# A minibinder for 4a-hydroxytetrahydrobiopterin dehydratase, step by step

The target was 4a-hydroxytetrahydrobiopterin dehydratase from Pseudomonadota.

Target sequence: MMEPTALESSKESARDAALSAAPGWQWSERPPSLFRRFQFGSYGQTRQFLDRLAEQSDALGVQPQNINFGTTYVNVTISASGPNLSESECRLAAELGRLATA

Starting binder sequence: SKRRYVNISNVDPSRFAEILRELIKLFEELAEELGIDLESEDLLFYPIETNGPPVKTYDESDPDVKVVEDAQKKTKEEILAILRQ

All structures and outcomes here were predicted by computer, and none was measured.

## Step 1: Positions 21 and 38

The binder received tyrosine in place of Arg21 and phenylalanine in place of Leu38. Arg21, on the first helix, had touched target Ala54 and formed a salt bridge with Asp58, while loop residue Leu38 lay against target Tyr43.

The modelled interface deteriorated, so the starting design remained the baseline. The variant could not be placed reliably. Losing the charge pair may have hurt, but either mutation could have been responsible.

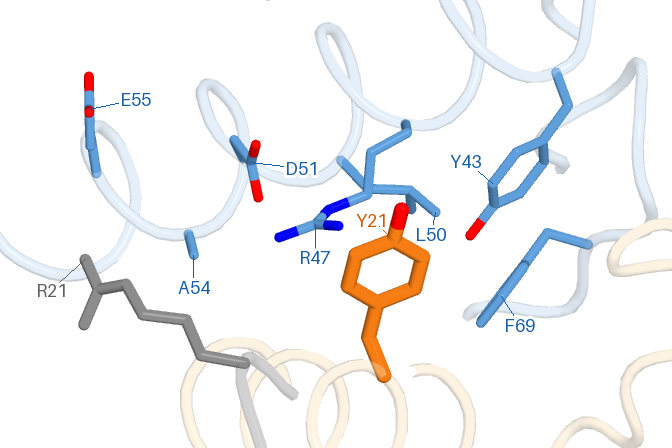
Tyrosine (orange) in place of Arg21 (gray), overlaid on the earlier pose, with target residues including Asp51, Ala54 and Glu55 in blue. Each close-up shows one of several predicted models, with close polar atoms joined by dashes; only those that persist from model to model count as bonds in the text.

## Step 2: Positions 24 and 55

Aspartate went in place of Ile24, and tyrosine in place of Val55. Helical Ile24 had rested against target Arg47 and Leu50, and loop residue Val55 against target Gln65.

This was a poorer predicted binder, with no dependable pose. Burying a carboxylate beside a leucine was a plausible cost, though the tyrosine may have contributed.

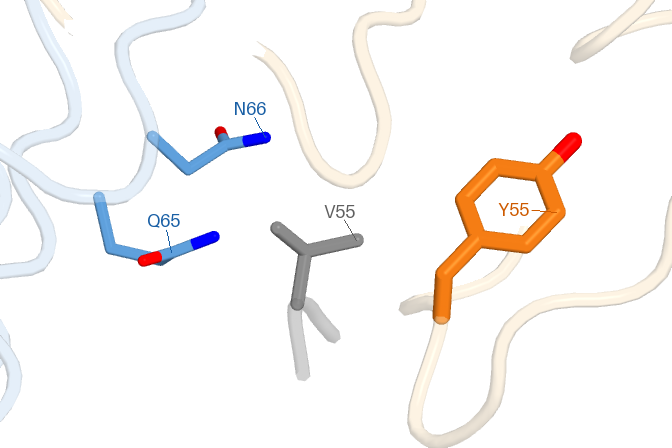
Tyrosine in place of Val55, overlaid on the earlier pose near target Gln65 and Asn66.

## Step 3: Position 20

The only mutation was tryptophan in place of Leu20, a helix residue touching target Phe69.

The modelled interaction was about as strong as before, and the baseline stayed. The indole touched target Leu50, Ala54, Ile67 and Phe69 and hydrogen-bonded to the Leu50 backbone. Binder Ala17 and Leu44 lost their contacts, perhaps offsetting those gains.

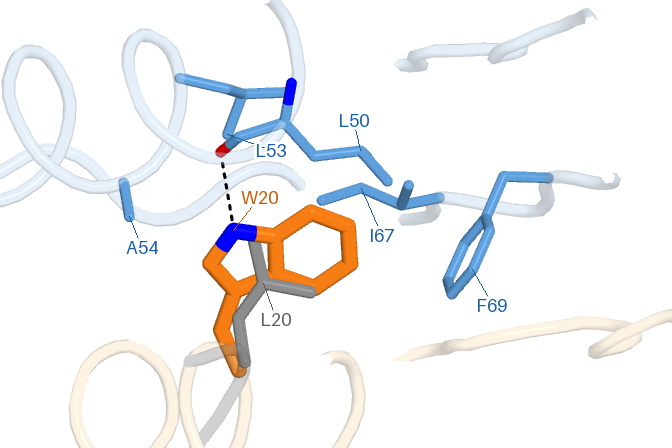
Tryptophan in place of Leu20, among target Leu50, Ala54, Ile67 and Phe69.

## Step 4: Positions 49, 52 and 56

This step put arginine in place of Glu49, proline in place of Gly52 and histidine in place of Lys56. Glu49, on the second strand, had grazed target Gln65 and Asn66. In the following loop, Gly52 had brushed target Gln65, and Lys56 had no lasting contact.

The modelled interface held level, and nothing was kept. Arg49 leaned on target Asn66, while neither new loop residue engaged. Binder Val11 and Pro13 gained contacts, possibly balancing the loss of Arg21's salt bridge and Pro53's hydrogen bond.

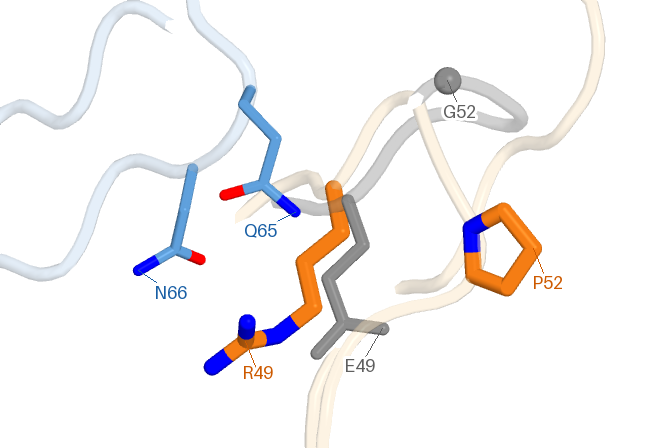
Arginine in place of Glu49 and proline in place of Gly52, beside target Gln65 and Asn66.

## Step 5: Positions 16, 39 and 41

The variant had lysine in place of Phe16, methionine in place of Glu39 and alanine in place of Glu41. Helical Phe16 had nestled among target Ser57, Gln63, Pro64 and Ile67. Loop residue Glu39 had hydrogen-bonded to the backbone of target Tyr43 and Gly44, and Glu41 had skimmed target Thr71.

The modelled interaction got weaker, and no trustworthy pose emerged. Removing the aromatic ring or the hydrogen-bonding carboxylate could each explain this.

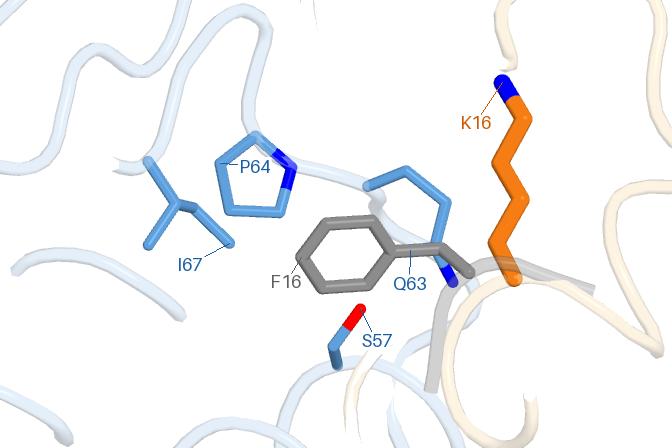
Lysine in place of Phe16, with target Ser57, Gln63, Pro64 and Ile67.

## Step 6: Position 54

Valine went in place of Pro54, a loop residue in faint contact with target Gln65.

The result was a comparable predicted binder, leaving the baseline unchanged. Valine's contact was equally faint, suggesting a peripheral position. The pose shifted, with the same gains and losses elsewhere as in step 4.

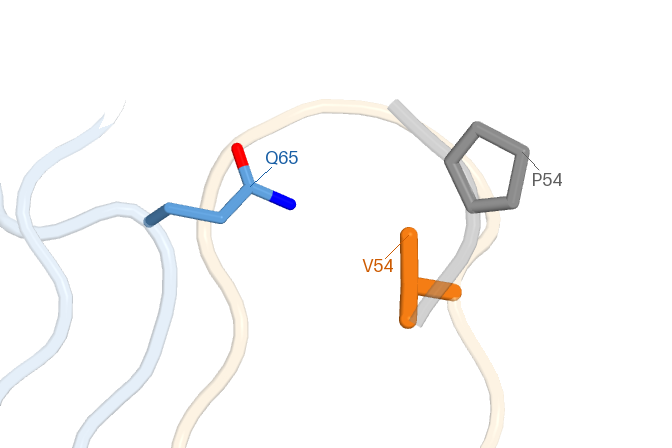
Valine in place of Pro54 near target Gln65, with the old binder overlaid on the new pose.

## Step 7: Positions 16, 45 and 50

Next came aspartate in place of Phe16, isoleucine in place of Phe45 and valine in place of Thr50. Phe16 had occupied the patch around target Pro64. On the second strand, Phe45 had touched target Phe69 and paired with its backbone, while Thr50 had grazed target Gln63 through Gln65.

The modelled interface improved, and this variant became the baseline. In a shifted pose, Asp16 only brushed target Gln63, Ile45 kept its predecessor's contacts, and Val50 stayed marginal. Target Ile67 gained contact with binder Leu20 but lost its backbone bond to Ile48. These contacts did not explain the gain, and no single mutation could be credited.

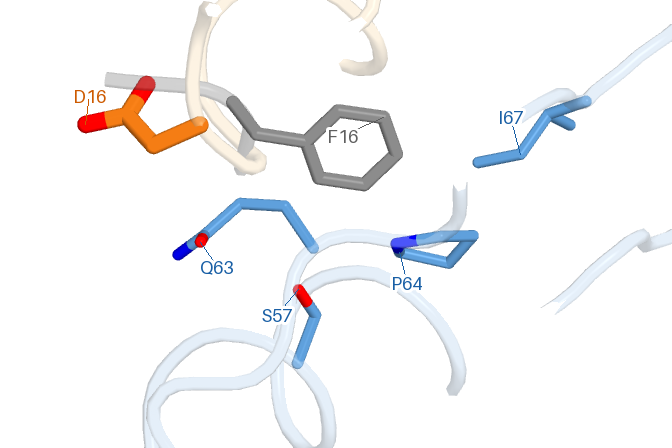
Aspartate in place of Phe16, with target Ser57, Gln63, Pro64 and Ile67.

## Step 8: Positions 11 and 24

The mutations were tyrosine in place of Val11 and valine in place of Ile24. Loop residue Val11 had no regular partner, whereas Ile24 had met target Arg47, Leu50 and Phe69.

Little changed in the modelled interaction, and neither mutation was kept. Tyr11 stayed unengaged and Val24 reached the same partners, so a smaller hydrophobic residue apparently sufficed.

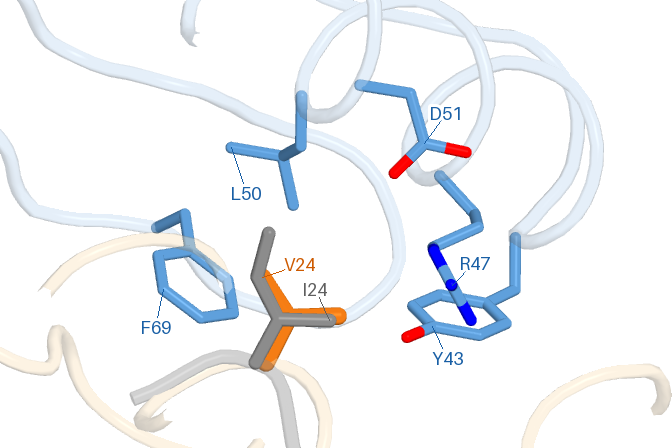
Valine in place of Ile24, near target Arg47, Leu50 and Phe69.

## Step 9: Positions 20 and 28

The first helix took methionine in place of Leu20 and lysine in place of Glu28. Leu20 had touched target Leu53, Ala54 and Ile67. Glu28 had hydrogen-bonded to target Tyr43 and formed a salt bridge with Arg47.

A far poorer predicted binder resulted, and its placement was uncertain. Repulsion between lysine and target Arg47 was a likely cause, although methionine was not tested separately.

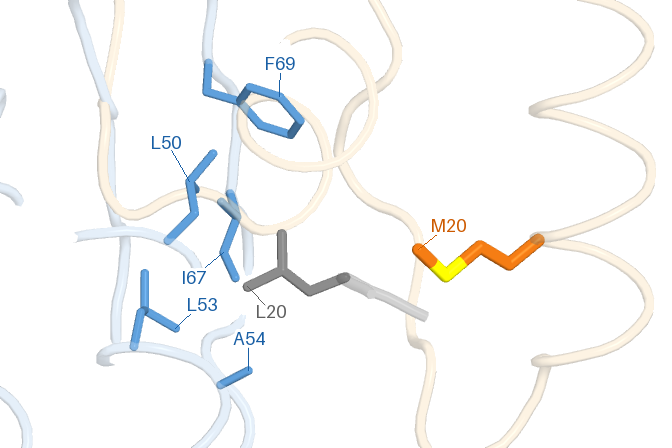
Methionine in place of Leu20, overlaid on the earlier pose near target Leu53, Ala54 and Ile67.

## Step 10: Position 27

Arginine went in place of Phe27, a helix residue lying against target Tyr43 and Phe69.

The modelled interface deteriorated, with no reliable pose to inspect. Those aromatic neighbours probably suited a nonpolar ring better than a flexible, charged chain.

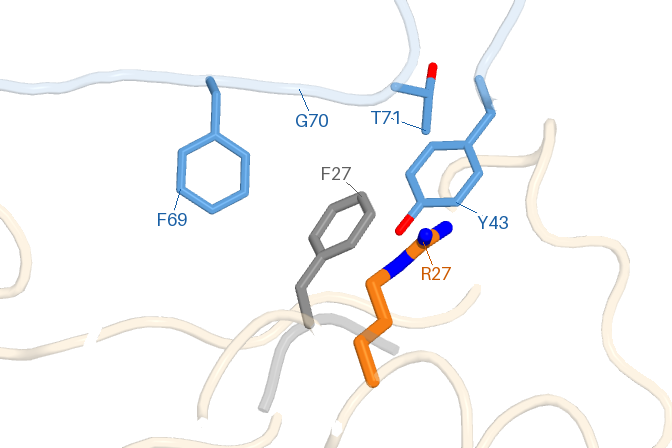
Arginine in place of Phe27, with target Tyr43, Phe69, Gly70 and Thr71.

## Step 11: Positions 23 and 46

This step combined serine in place of Leu23 with phenylalanine in place of Tyr46. Helical Leu23 had only grazed target Phe69, as strand residue Tyr46 had target Asn68.

The modelled interaction got stronger, and both mutations entered the baseline. Ser23 remained marginal, while Phe46 settled against target Asn68. Binder Ile48 now leaned on target Ile67, and binder Val50 touched target Gln63 and paired with the Gln65 backbone. Closer strand pairing may have been the benefit, though either mutation could have caused it.

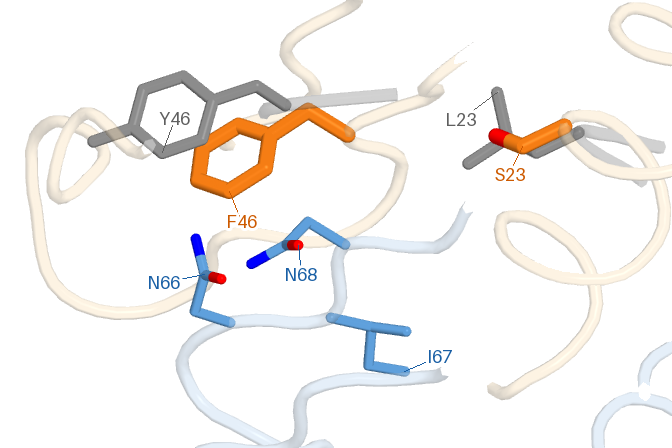
Phenylalanine in place of Tyr46 and serine in place of Leu23, with target Asn66 through Asn68 and the old binder overlaid on the new pose.

## Step 12: Position 27

Arginine in place of Phe27 was tried on the new baseline, where the ring touched target Tyr43, Phe69 and Thr71.

The variant was a poorer predicted binder. Arg27 kept contact with target Phe69 and hydrogen-bonded to Thr71, but left Tyr43. Binder Glu39 gained contacts, while Ala17, Leu38 and Val50 lost some. The new polar bonds seemingly could not replace aromatic packing.

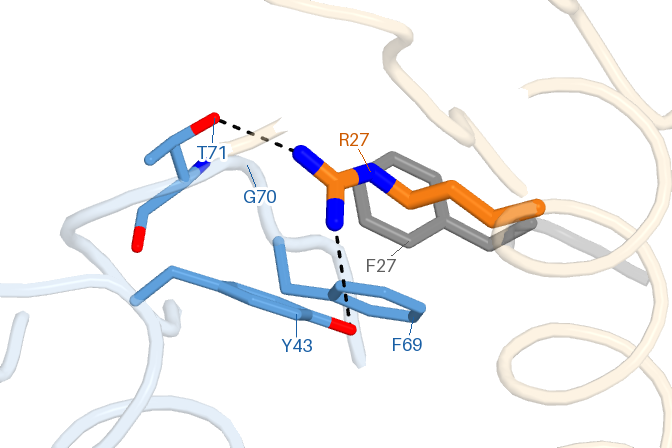
Arginine in place of Phe27, beside target Tyr43, Phe69 and Thr71.

## Step 13: Position 48

Valine went in place of Ile48, a strand residue that in this baseline touched target Ile67 and paired with its backbone.

The modelled interaction weakened. Val48 made no lasting contact, and binder Val50 lost its pairing, while binder Leu43 and Ile45 formed hydrogen bonds to target Thr71 and Tyr73, respectively. Isoleucine's extra carbon may have helped hold its end of the strand against the target.

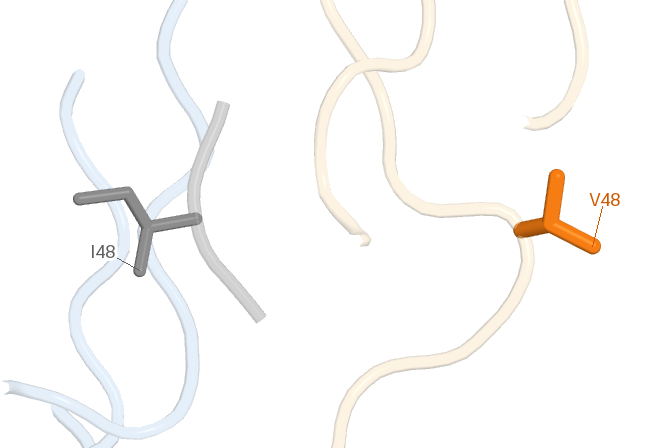
Valine in place of Ile48, with the old binder overlaid on the new pose.

## Step 14: Position 16

The binder took phenylalanine in place of Asp16, restoring the starting residue. The aspartate had made only glancing contact with target Asp58 and Gln63.

The modelled interface improved greatly, giving a new baseline. The ring lay among target Ser57, Gln63, Pro64 and Ile67, and binder Pro13, Glu39 and Asp42 gained contacts. Covering this patch probably helped, as perhaps did removing a negative charge near target Asp58. Step 7 may therefore have advanced despite its aspartate.

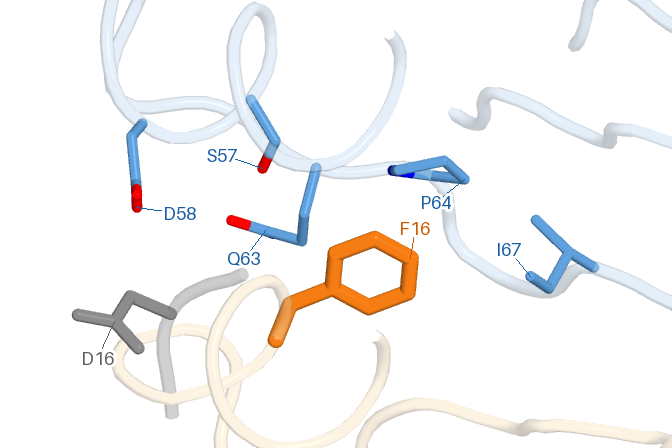
Phenylalanine in place of Asp16, with target Ser57, Asp58, Gln63, Pro64 and Ile67.

## Step 15: Positions 42 and 46

Glutamate went in place of Asp42, and valine in place of Phe46. Loop residue Asp42 had hydrogen-bonded to target Thr71 and Thr72 and touched Tyr73. Phe46 by now lay against target Phe69, paired with its backbone.

The modelled interaction held steady, and the baseline stood. Both replacements preserved those contacts, and Glu42 added packing against target Gly70 and Thr71. Either carboxylate apparently served, and backbone pairing did not seem to need a ring.

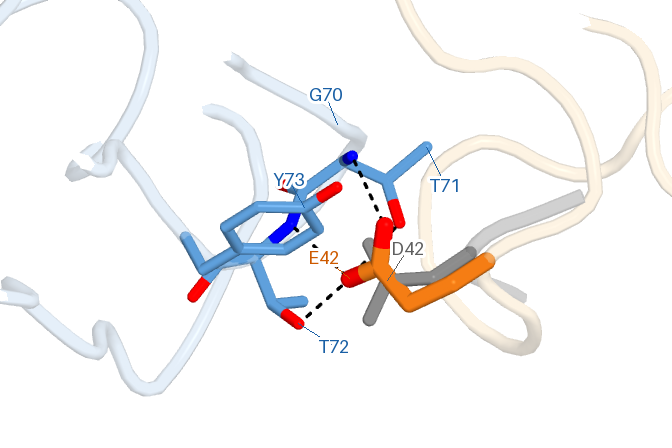
Glutamate in place of Asp42, alongside target Gly70 through Tyr73.

## Step 16: Positions 20, 44 and 48

The variant carried tryptophan in place of Leu20, phenylalanine in place of Leu44 and tryptophan in place of Ile48. Leu20 had touched target Leu53, Ala54 and Ile67. On the strand, Leu44 had skimmed target Phe69 through Thr71, and Ile48 had paired with target Ile67.

The modelled interface deteriorated sharply. Both tryptophans added hydrogen bonds and Phe44 stayed peripheral, while binder Ala17 and Glu39 lost contacts. Crowding was possible, since both indoles met target Ile67 and Trp20 alone had been tolerated earlier, but the contacts did not settle the cause.

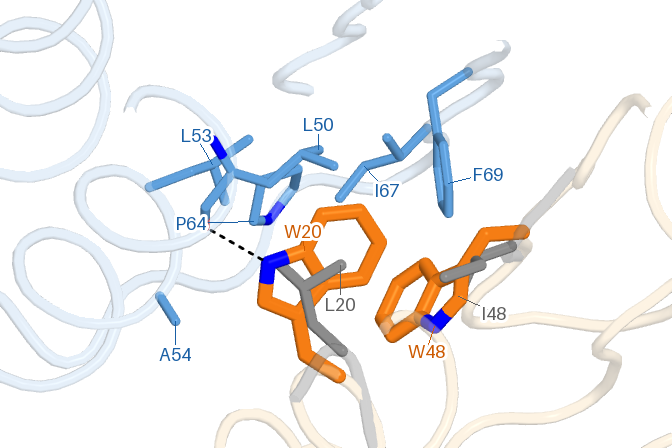
Tryptophan in place of both Leu20 and Ile48, near target Leu50, Ala54, Ile67 and Phe69.

## Step 17: Position 28

Phenylalanine went in place of Glu28, which had a hydrogen bond to target Tyr43 and a salt bridge with Arg47.

The modelled interaction got much weaker. The ring touched target Tyr43 but made neither polar link, and binder Leu20, Glu39 and Asp42 also lost contacts. Together with step 9, this suggested that the site needed a carboxylate.

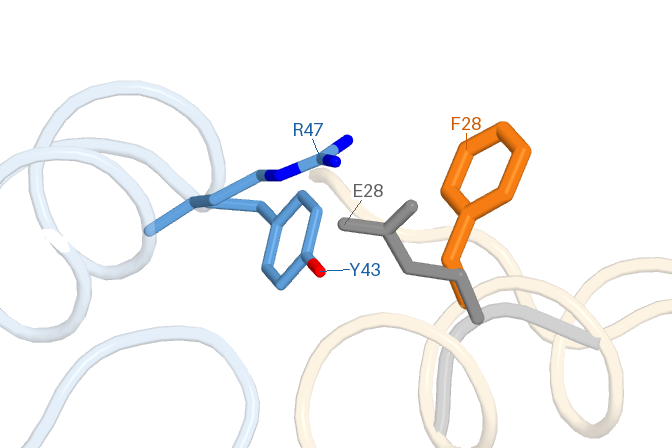
Phenylalanine in place of Glu28, beside target Tyr43 and Arg47.

## What the target wants from a binder

The best design came from step 14 and was a far better predicted binder than the start, with a confidently modelled interface. It differed from the start by Ser23, Ile45, Phe46 and Val50.

Final binder sequence: SKRRYVNISNVDPSRFAEILRESIKLFEELAEELGIDLESEDLLIFPIEVNGPPVKTYDESDPDVKVVEDAQKKTKEEILAILRQ

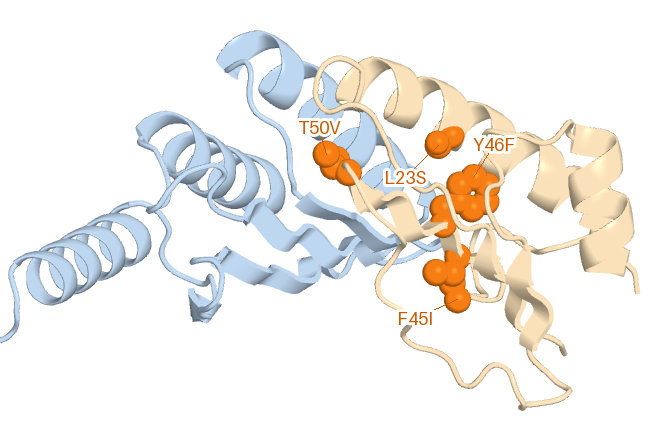
The whole final complex, with the target pale blue, the binder pale orange and side chains that differ from the start as orange spheres.

The predictions favored a binder helix with phenylalanine at position 16, against target Pro64 and Ile67, and at position 27, against target Tyr43 and Phe69, plus glutamate at 28 facing target Tyr43 and Arg47. Single mutations supported each choice. More tentatively, they favored hydrophobic residues at binder positions 20 and 24, and arginine at 21 opposite target Asp58.

They also favored a binder strand paired with the backbone of target Gln65, Ile67 and Phe69, with isoleucine at position 48. Binder position 46 accepted phenylalanine or valine, and loop position 42 accepted either acidic residue.

The changes to avoid, by these predictions, were charged residues at binder positions 16 and 27, loss of the acid at 28 and a shorter side chain at 48. Grouped mutations also cast doubt on a charge at 24 and on adding several bulky rings at once.